User: What surface does this nanobody cover on its target, a DUF4158 domain-containing protein from the Bacillus cereus group?

Target: MKKNWTEDELLENFILVDIERKLIGNKTGASRLGFTVLLKYFQYEARFPVEKNDIPKTVVEYIAKQLNLSSDLFDQYRWGSEERNYTYHRKQIRDFFSLKSLLIQKESAWNNG

Starting nanobody: QVQLQESGGGLVQSGGSLRLSCAASRNIFGAYRMGWYRQAPGNQRELVASIYIDGTIIYVDSVKGRFTISRDIAENTVYLQMNSLNPEDTAVYYCKGTFIGGFGLEKYWGKGTQVTVSS

The two are predicted to dock like this:
């Protein structure tokens, strides 16, 4: 992921919309920020980051602001394939994008019918 | 494989209006996000407006109140109504579609349509 972001690029790529906020749900603290950073990174790159340094601080700060969280909570998010929450969060994100098309096609067809 | 075709560009006087269209070869109600971007000579391509699958609409500040993004699912088309145009709006305008596939988002760009605003 590139290191430098304009305000327009942050808005376009990292704004949280209602459907994403529903997926975040009632997660709190470091899990809330860490999950959301993974979600938006995956949305942008179509892959997960390898390490925390793959995500620029400005991106983490932009996301944290929308969640009313300190960006410092990202340092507390436990990272790596051995972390059960990290692995589960990645699965949630993959499943979200795999199931999203079906649910919205079903609702859209109903509304257009 | 999604093809996007922009139309509706052209030459217009300052204060005028244009309506851009983006026809998609795939059903757009499955698009996670559809958006309009523009690129002036010597500049980077920049966001103008986006419409998300949940109906959320985003505009950059420079076009708020003048431009309107919309979509017609039956016609498989996204629109950009551009009012009160000024010479700084002169650019090639691109449609971008972000579609859900497999385990990821697939991004497609149109070829662009020229908008030229004369003073």
């Amino acid at each position: 992921m590139k290191k430098n972001w304009t305000e327009d690029e942050l808005l376009e790529n990292f704004i949280l919309v209602d459907i994403e906020r529903k997926l975040i749900g009632n997660k709190t603290g470091a899990s809330r920020l860490g999950f959301t950073v993974l979600l938006k990174y995956f949305q942008y790159e179509a892959r997960f980051p390898v390490e925390k340094n793959d995500i620029p601080k400005t991106v983490v700060e932009y996301i944290a602001k929308q969640l009313n969280l300190s960006s410092d909570l990202f340092d507390q998010y436990r990272w790596g394939s051995e972390e059960r929450n990290y692995t589960y969060h990645r699965k949630q994100i993959r499943d979200f994008f795999s199931l999203k098309s079906l649910l919205i096609q079903k609702e859209s067809a109903w509304n257009n019918g | 494989q999604v093809q996007l075709q922009e139309s509706g560009g052209g030459l217009v006087q300052s204060g005028g209006s244009l309506r851009l269209s983006c026809a998609a070869s795939r059903n757009i109600f499955g698009a996670y996000r559809m958006g309009w971007y523009r690129q002036a000579p010597g500049n980077q391509r920049e966001l103008v407006a986006s419409i998300y699958i949940d109906g959320t609409i985003i505009y950059v500040d420079s076009v708020k109140g003048r431009f309107t993004i919309s979509r017609d699912i039956a016609e498989n088309t996204v629109y950009l109504q551009m009012n009160s145009l000024n010479p700084e709006d002169t650019a090639v305008y691109y449609c971008k579609g972000t579609f859900i596939g497999g385990f990821g988002l697939e991004k497609y760009w149109g070829k662009g349509t020229q908008v030229t605003v004369s003073s």

Reply: It covers a largely helical patch, including the target's acidic D8, E12, D18 and E20, nonpolar L11, I15, V17, I19 and F97, and polar Q43. Every structure and outcome here is predicted, with no binding measurements behind it. Numbering is sequential along each chain, without an antibody scheme. Each mutant is compared with the template, the leading design at that point.

User: What does R33N/Y52N, in CDR1 and CDR2, do?

Reply: The calculation strongly disfavors it. In the template, both residues hydrogen-bond to the backbone of target E12, and Y52 lies against target I15 and V17. The mutant cannot be placed reliably. Asparagine may be too short, though neither mutation is isolated.

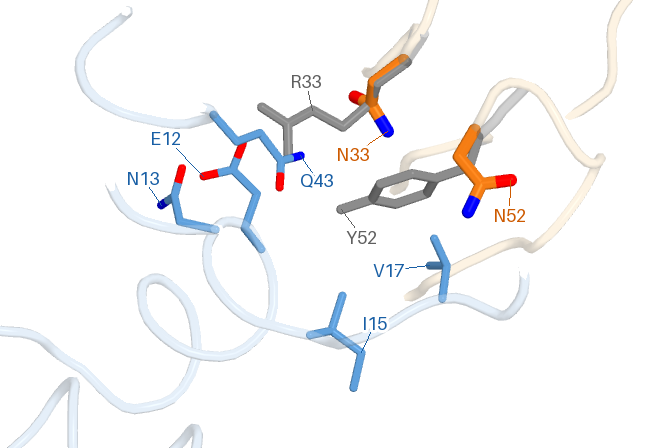
R33N/Y52N overlaid on the template's pose near target E12, I15 and V17, with old side chains gray, new ones orange and target residues blue. The close-ups each come from a single predicted structure, whose polar contacts are dashed; the description keeps to bonds found in a majority of the models.

User: And F29A/D54W, in the same loops?

Reply: This is also heavily disfavored. Binder F29 only grazes target I104, but D54 hydrogen-bonds to the backbone of target D18 and I19. No dependable pose emerges; bulky tryptophan may not fit where aspartate does.

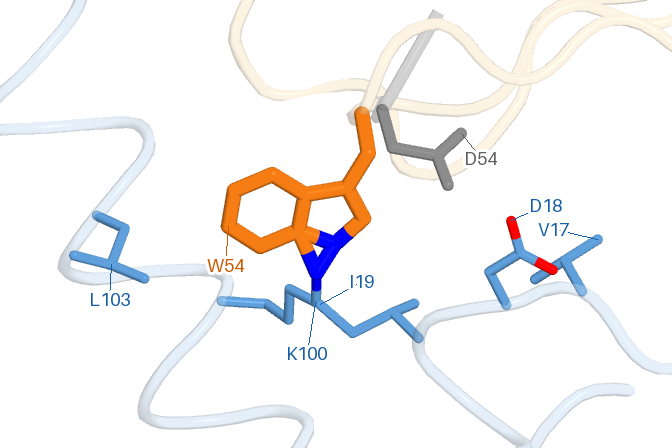
D54W near target V17, D18 and I19.

User: What about F29W alone?

Reply: The calculation is indifferent. Tryptophan finds no lasting contact to replace the brush with target I104. Elsewhere, binder Y32 gains target F96, while D54 loses its bond to target D18.

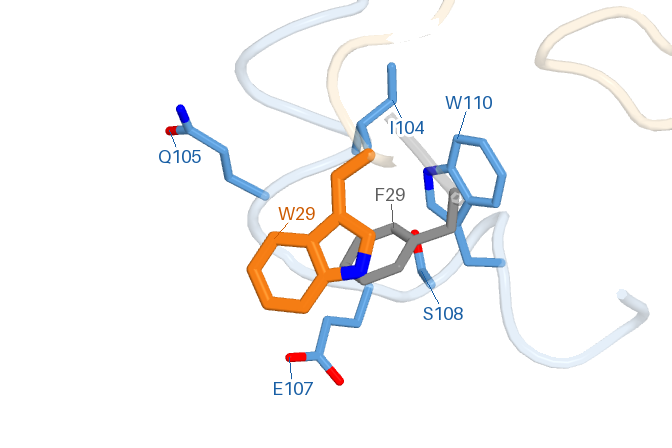
F29W near target I104, E107 and W110.

User: How does D54M fare?

Reply: It is disfavored. Methionine rests against target I19 and A109 and removes a negative charge near target D18, but gives up aspartate's backbone hydrogen bonds. Binder Y52 also loses its bond to target E12. Hydrogen bonding here seems to outweigh the charge repulsion.

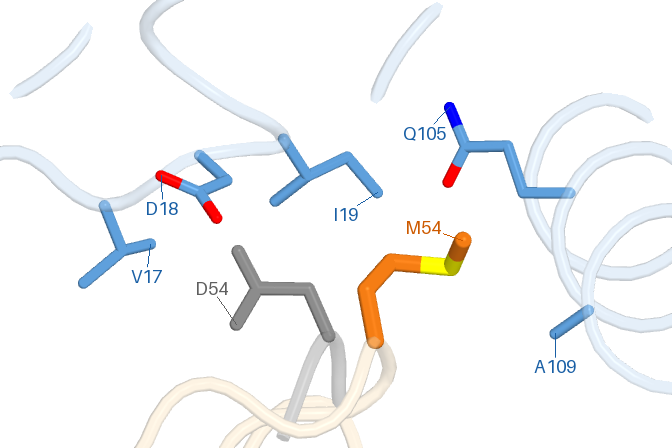
D54M near target D18, I19 and A109.

User: What happens with F29H?

Reply: It makes no real difference. Histidine touches and hydrogen-bonds to target E107, where phenylalanine only skimmed I104. A new bond evidently need not improve a design.

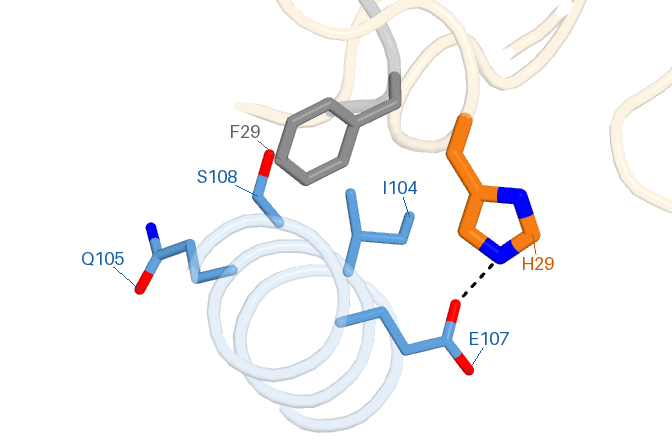
F29H near target I104 and E107.

User: And I58V, in CDR2?

Reply: The calculation disfavors it. Isoleucine spans target L11 and I15, whereas valine, a carbon shorter, reaches only L11. That lost nonpolar contact probably explains the result, despite a new hydrogen bond from binder Y32 to target Q43.

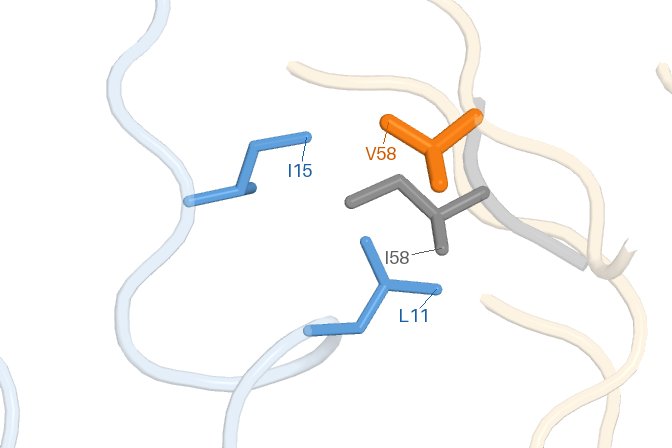
I58V near target L11 and I15.

User: What about I58K with CDR3's K107R?

Reply: That pair is sharply disfavored, and its placement is uncertain. Binder K107 only brushes target Y44 in the template. Putting a charge where I58 meets target L11 and I15 is a plausible cause, but the mutations are not separated.

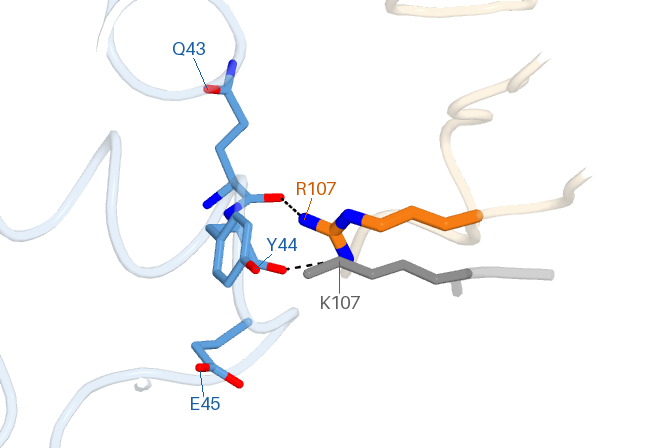
K107R near target Q43, Y44 and E45.

User: How about G102F/L105R, both in CDR3?

Reply: It comes out disfavored. Phenylalanine adds only a glancing contact with target S98. Arginine trades leucine's packing against target Q43 and F97 for contact with Y44 and backbone hydrogen bonds to Q43 and Y44. Losing nonpolar cover on F97 may be the cost.

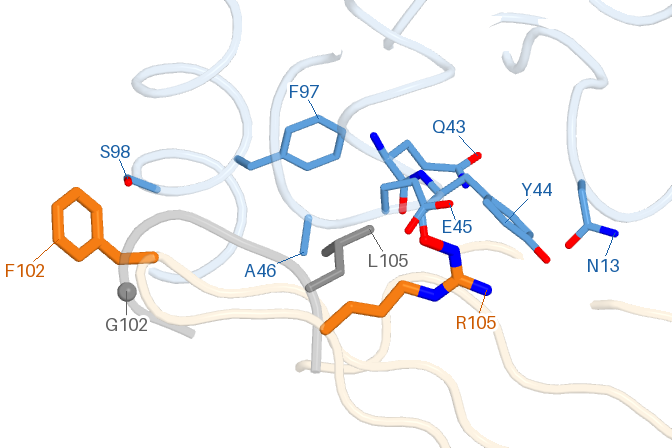
G102F/L105R near target Q43, Y44, F97 and S98.

User: What does Y32H/G104A do, in CDR1 and CDR3?

Reply: The calculation disfavors it by a wide margin. Binder Y32 hydrogen-bonds to target E20 and lies against Q43 and F97, while binder G104 skims target F42. The mutant has no trustworthy pose. Histidine may lack tyrosine's reach, or alanine may strain the loop.

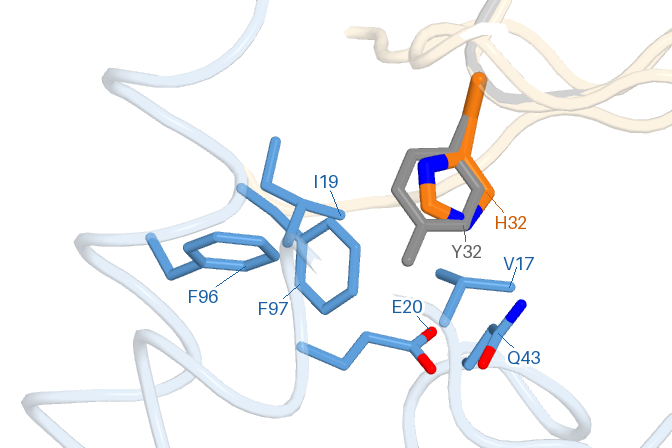
Y32H overlaid on the template's pose near target E20, Q43 and F97.

User: And F29T/G30S, in CDR1?

Reply: This pair is favored and becomes the template. Threonine meets target W110 instead of grazing I104, and serine brushes target L99, where glycine had no stable contact. Binder Y32 also gains target F96. Small polar residues may seat the loop better, though neither earns the credit alone.

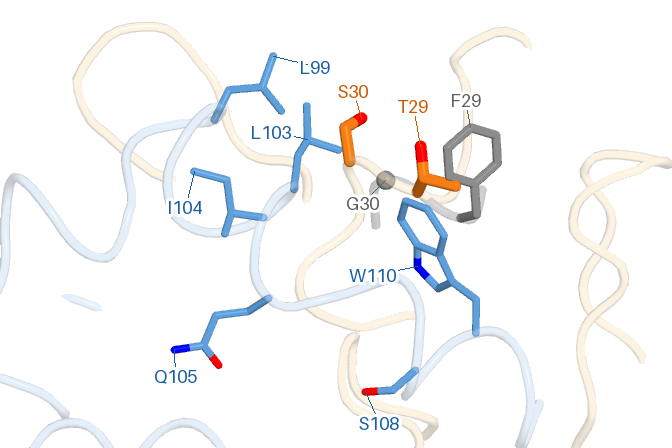
F29T/G30S near target L99, I104 and W110.

User: What about R33G with CDR3's I100V?

Reply: It is disfavored. Valine keeps isoleucine's contacts with target L99 and L102, while glycine loses arginine's light touches on target E12, N13 and Q43. Binder D54 also nears the like-charged target D18. Arginine's removal may matter more, but that is an inference.

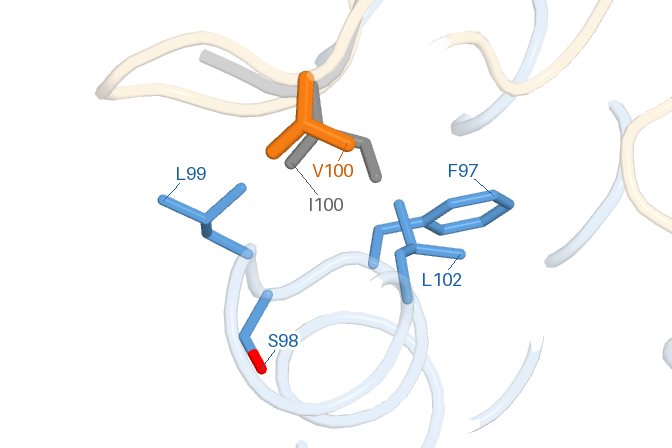
I100V near target L99 and L102.

User: How does G102D/F103G fare in CDR3?

Reply: The calculation favors it, so it joins the template. Aspartate grazes target L99, glycine gives up phenylalanine's faint contact with target F42, and binder I100 gains target S98. Meanwhile binder Y52 loses target I15 and its bond to E12, and D54 loses target V17. These contacts do not explain the gain.

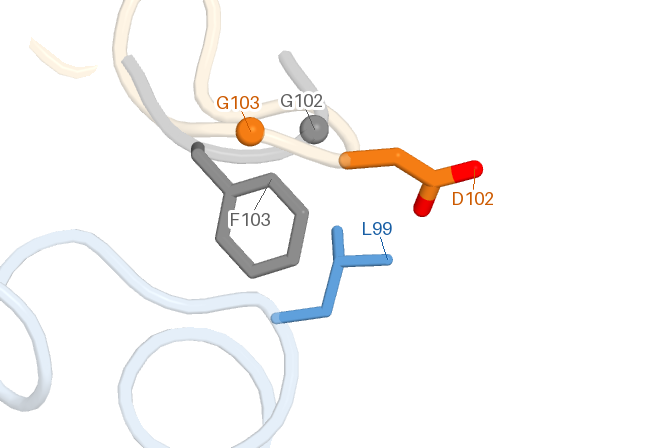
G102D/F103G near target L99.

User: And CDR2's I53A with D102G?

Reply: It is strongly disfavored. Light contacts vanish, from binder I53 to target I19, L102 and Q105, and from binder D102 to target L99. The pose shifts, and Y32 leaves target F96 and F97, although binder K96 gains a salt bridge to target E12. Either replaced residue might help position the binder.

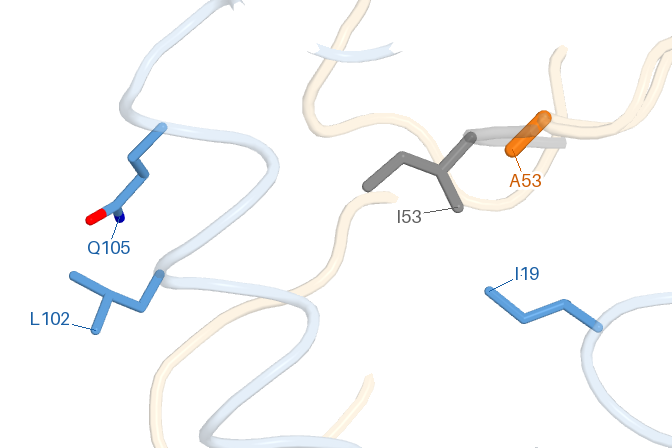
I53A near target I19, L102 and Q105.

User: What about I53T/D102T?

Reply: Again the calculation heavily disfavors the pair. T53 only skims target K100, T102 holds no contact, and binder I100 loses target L99. Binder R33 gains a salt bridge to target E12 and a hydrogen bond to N13, apparently without compensating. Which position matters remains unresolved.

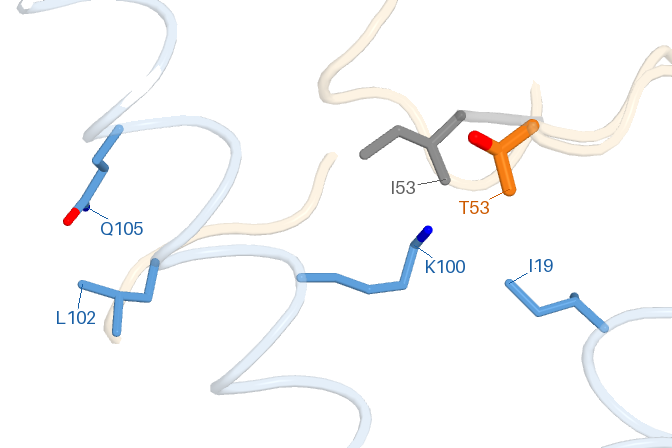
I53T near target I19, K100 and L102.

User: What does T29F/S30G do?

Reply: This reversal is disfavored, consistent with the earlier gain. Either residue at 29 touches target K106 in this template, and glycine loses only serine's slight contact with it. Contacts explain little, so loop shape may be involved.

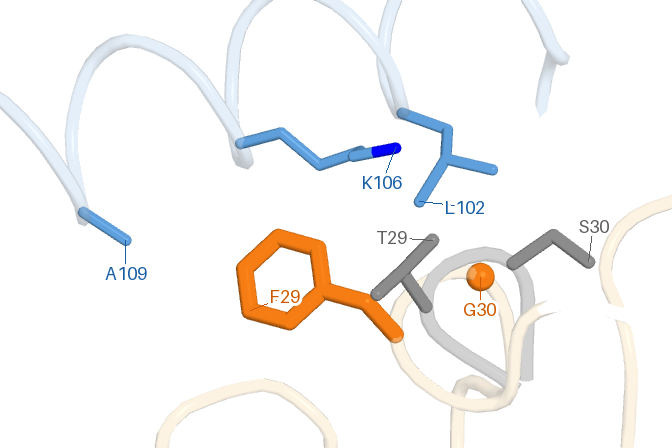
T29F/S30G near target L102 and K106.

User: And T29L/Y32L?

Reply: The calculation disfavors it severely. L29 keeps the contact with target K106. L32 retains target Q43 and F97 but loses F96 and E20, including the hydrogen bond. Binder R33 also loses its bond to target E12. The missing ring and hydroxyl are the likelier cause, though T29L may contribute.

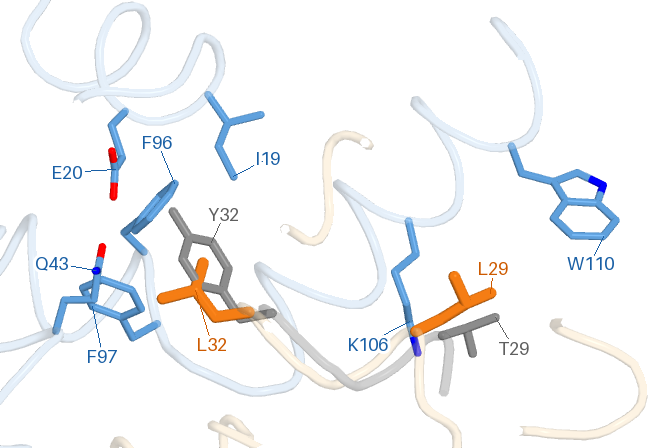
T29L/Y32L near target E20, F96, F97 and K106.

User: How about T56S, in CDR2?

Reply: It is favored and carried forward. Serine keeps threonine's contact with target V17. Farther away, binder L105 gains target F42, and K107 hydrogen-bonds to the backbone of target Q43. Dropping a methyl may let the binder settle slightly differently.

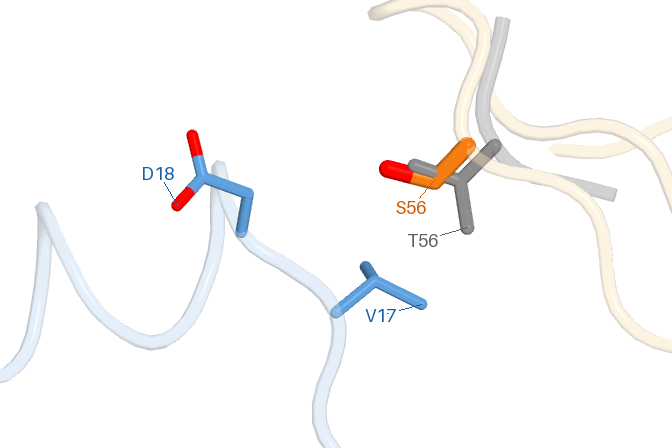
T56S near target V17 and D18.

User: Which design leads overall?

Reply: The one carrying F29T/G30S/T56S/G102D/F103G, which the calculation strongly favors over the start, with a confidently predicted interface.

Final nanobody: QVQLQESGGGLVQSGGSLRLSCAASRNITSAYRMGWYRQAPGNQRELVASIYIDGSIIYVDSVKGRFTISRDIAENTVYLQMNSLNPEDTAVYYCKGTFIGDGGLEKYWGKGTQVTVSS

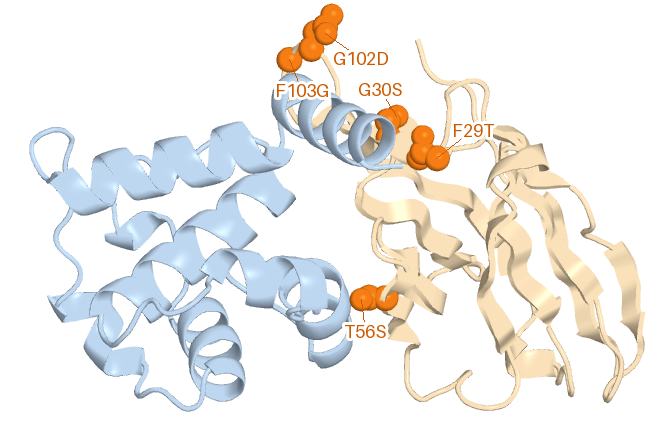
The final complex, with the target pale blue, the binder pale orange and side chains that differ from the start as orange spheres.

User: What does this target want from a binder?

Reply: The predictions favor tyrosine at binder 32, bonding to target E20 and lying against I19, Q43, F96 and F97. They favor aspartate at 54 for the backbone of target I19, isoleucine at 58 for target L11, I15 and V17, and serine at 56 beside V17.

In the final model, binder Y52 also covers target V17, I100 meets target S98 and L99, L105 covers target F42, Q43 and F97, and K107 bonds to the backbone of target Q43 and Y44. Target E12 is held by binder R33 and by framework Y37 and L47, the last two untested. The pairs T29/S30 and D102/G103 are favored despite modest contact.

The predictions argue against large nonpolar residues at 54 and shortening 58. Less certainly, since these mutations come in pairs, they argue against shrinking 32, 33, 52 or 53, replacing D102, or putting a charge at 58 or 105.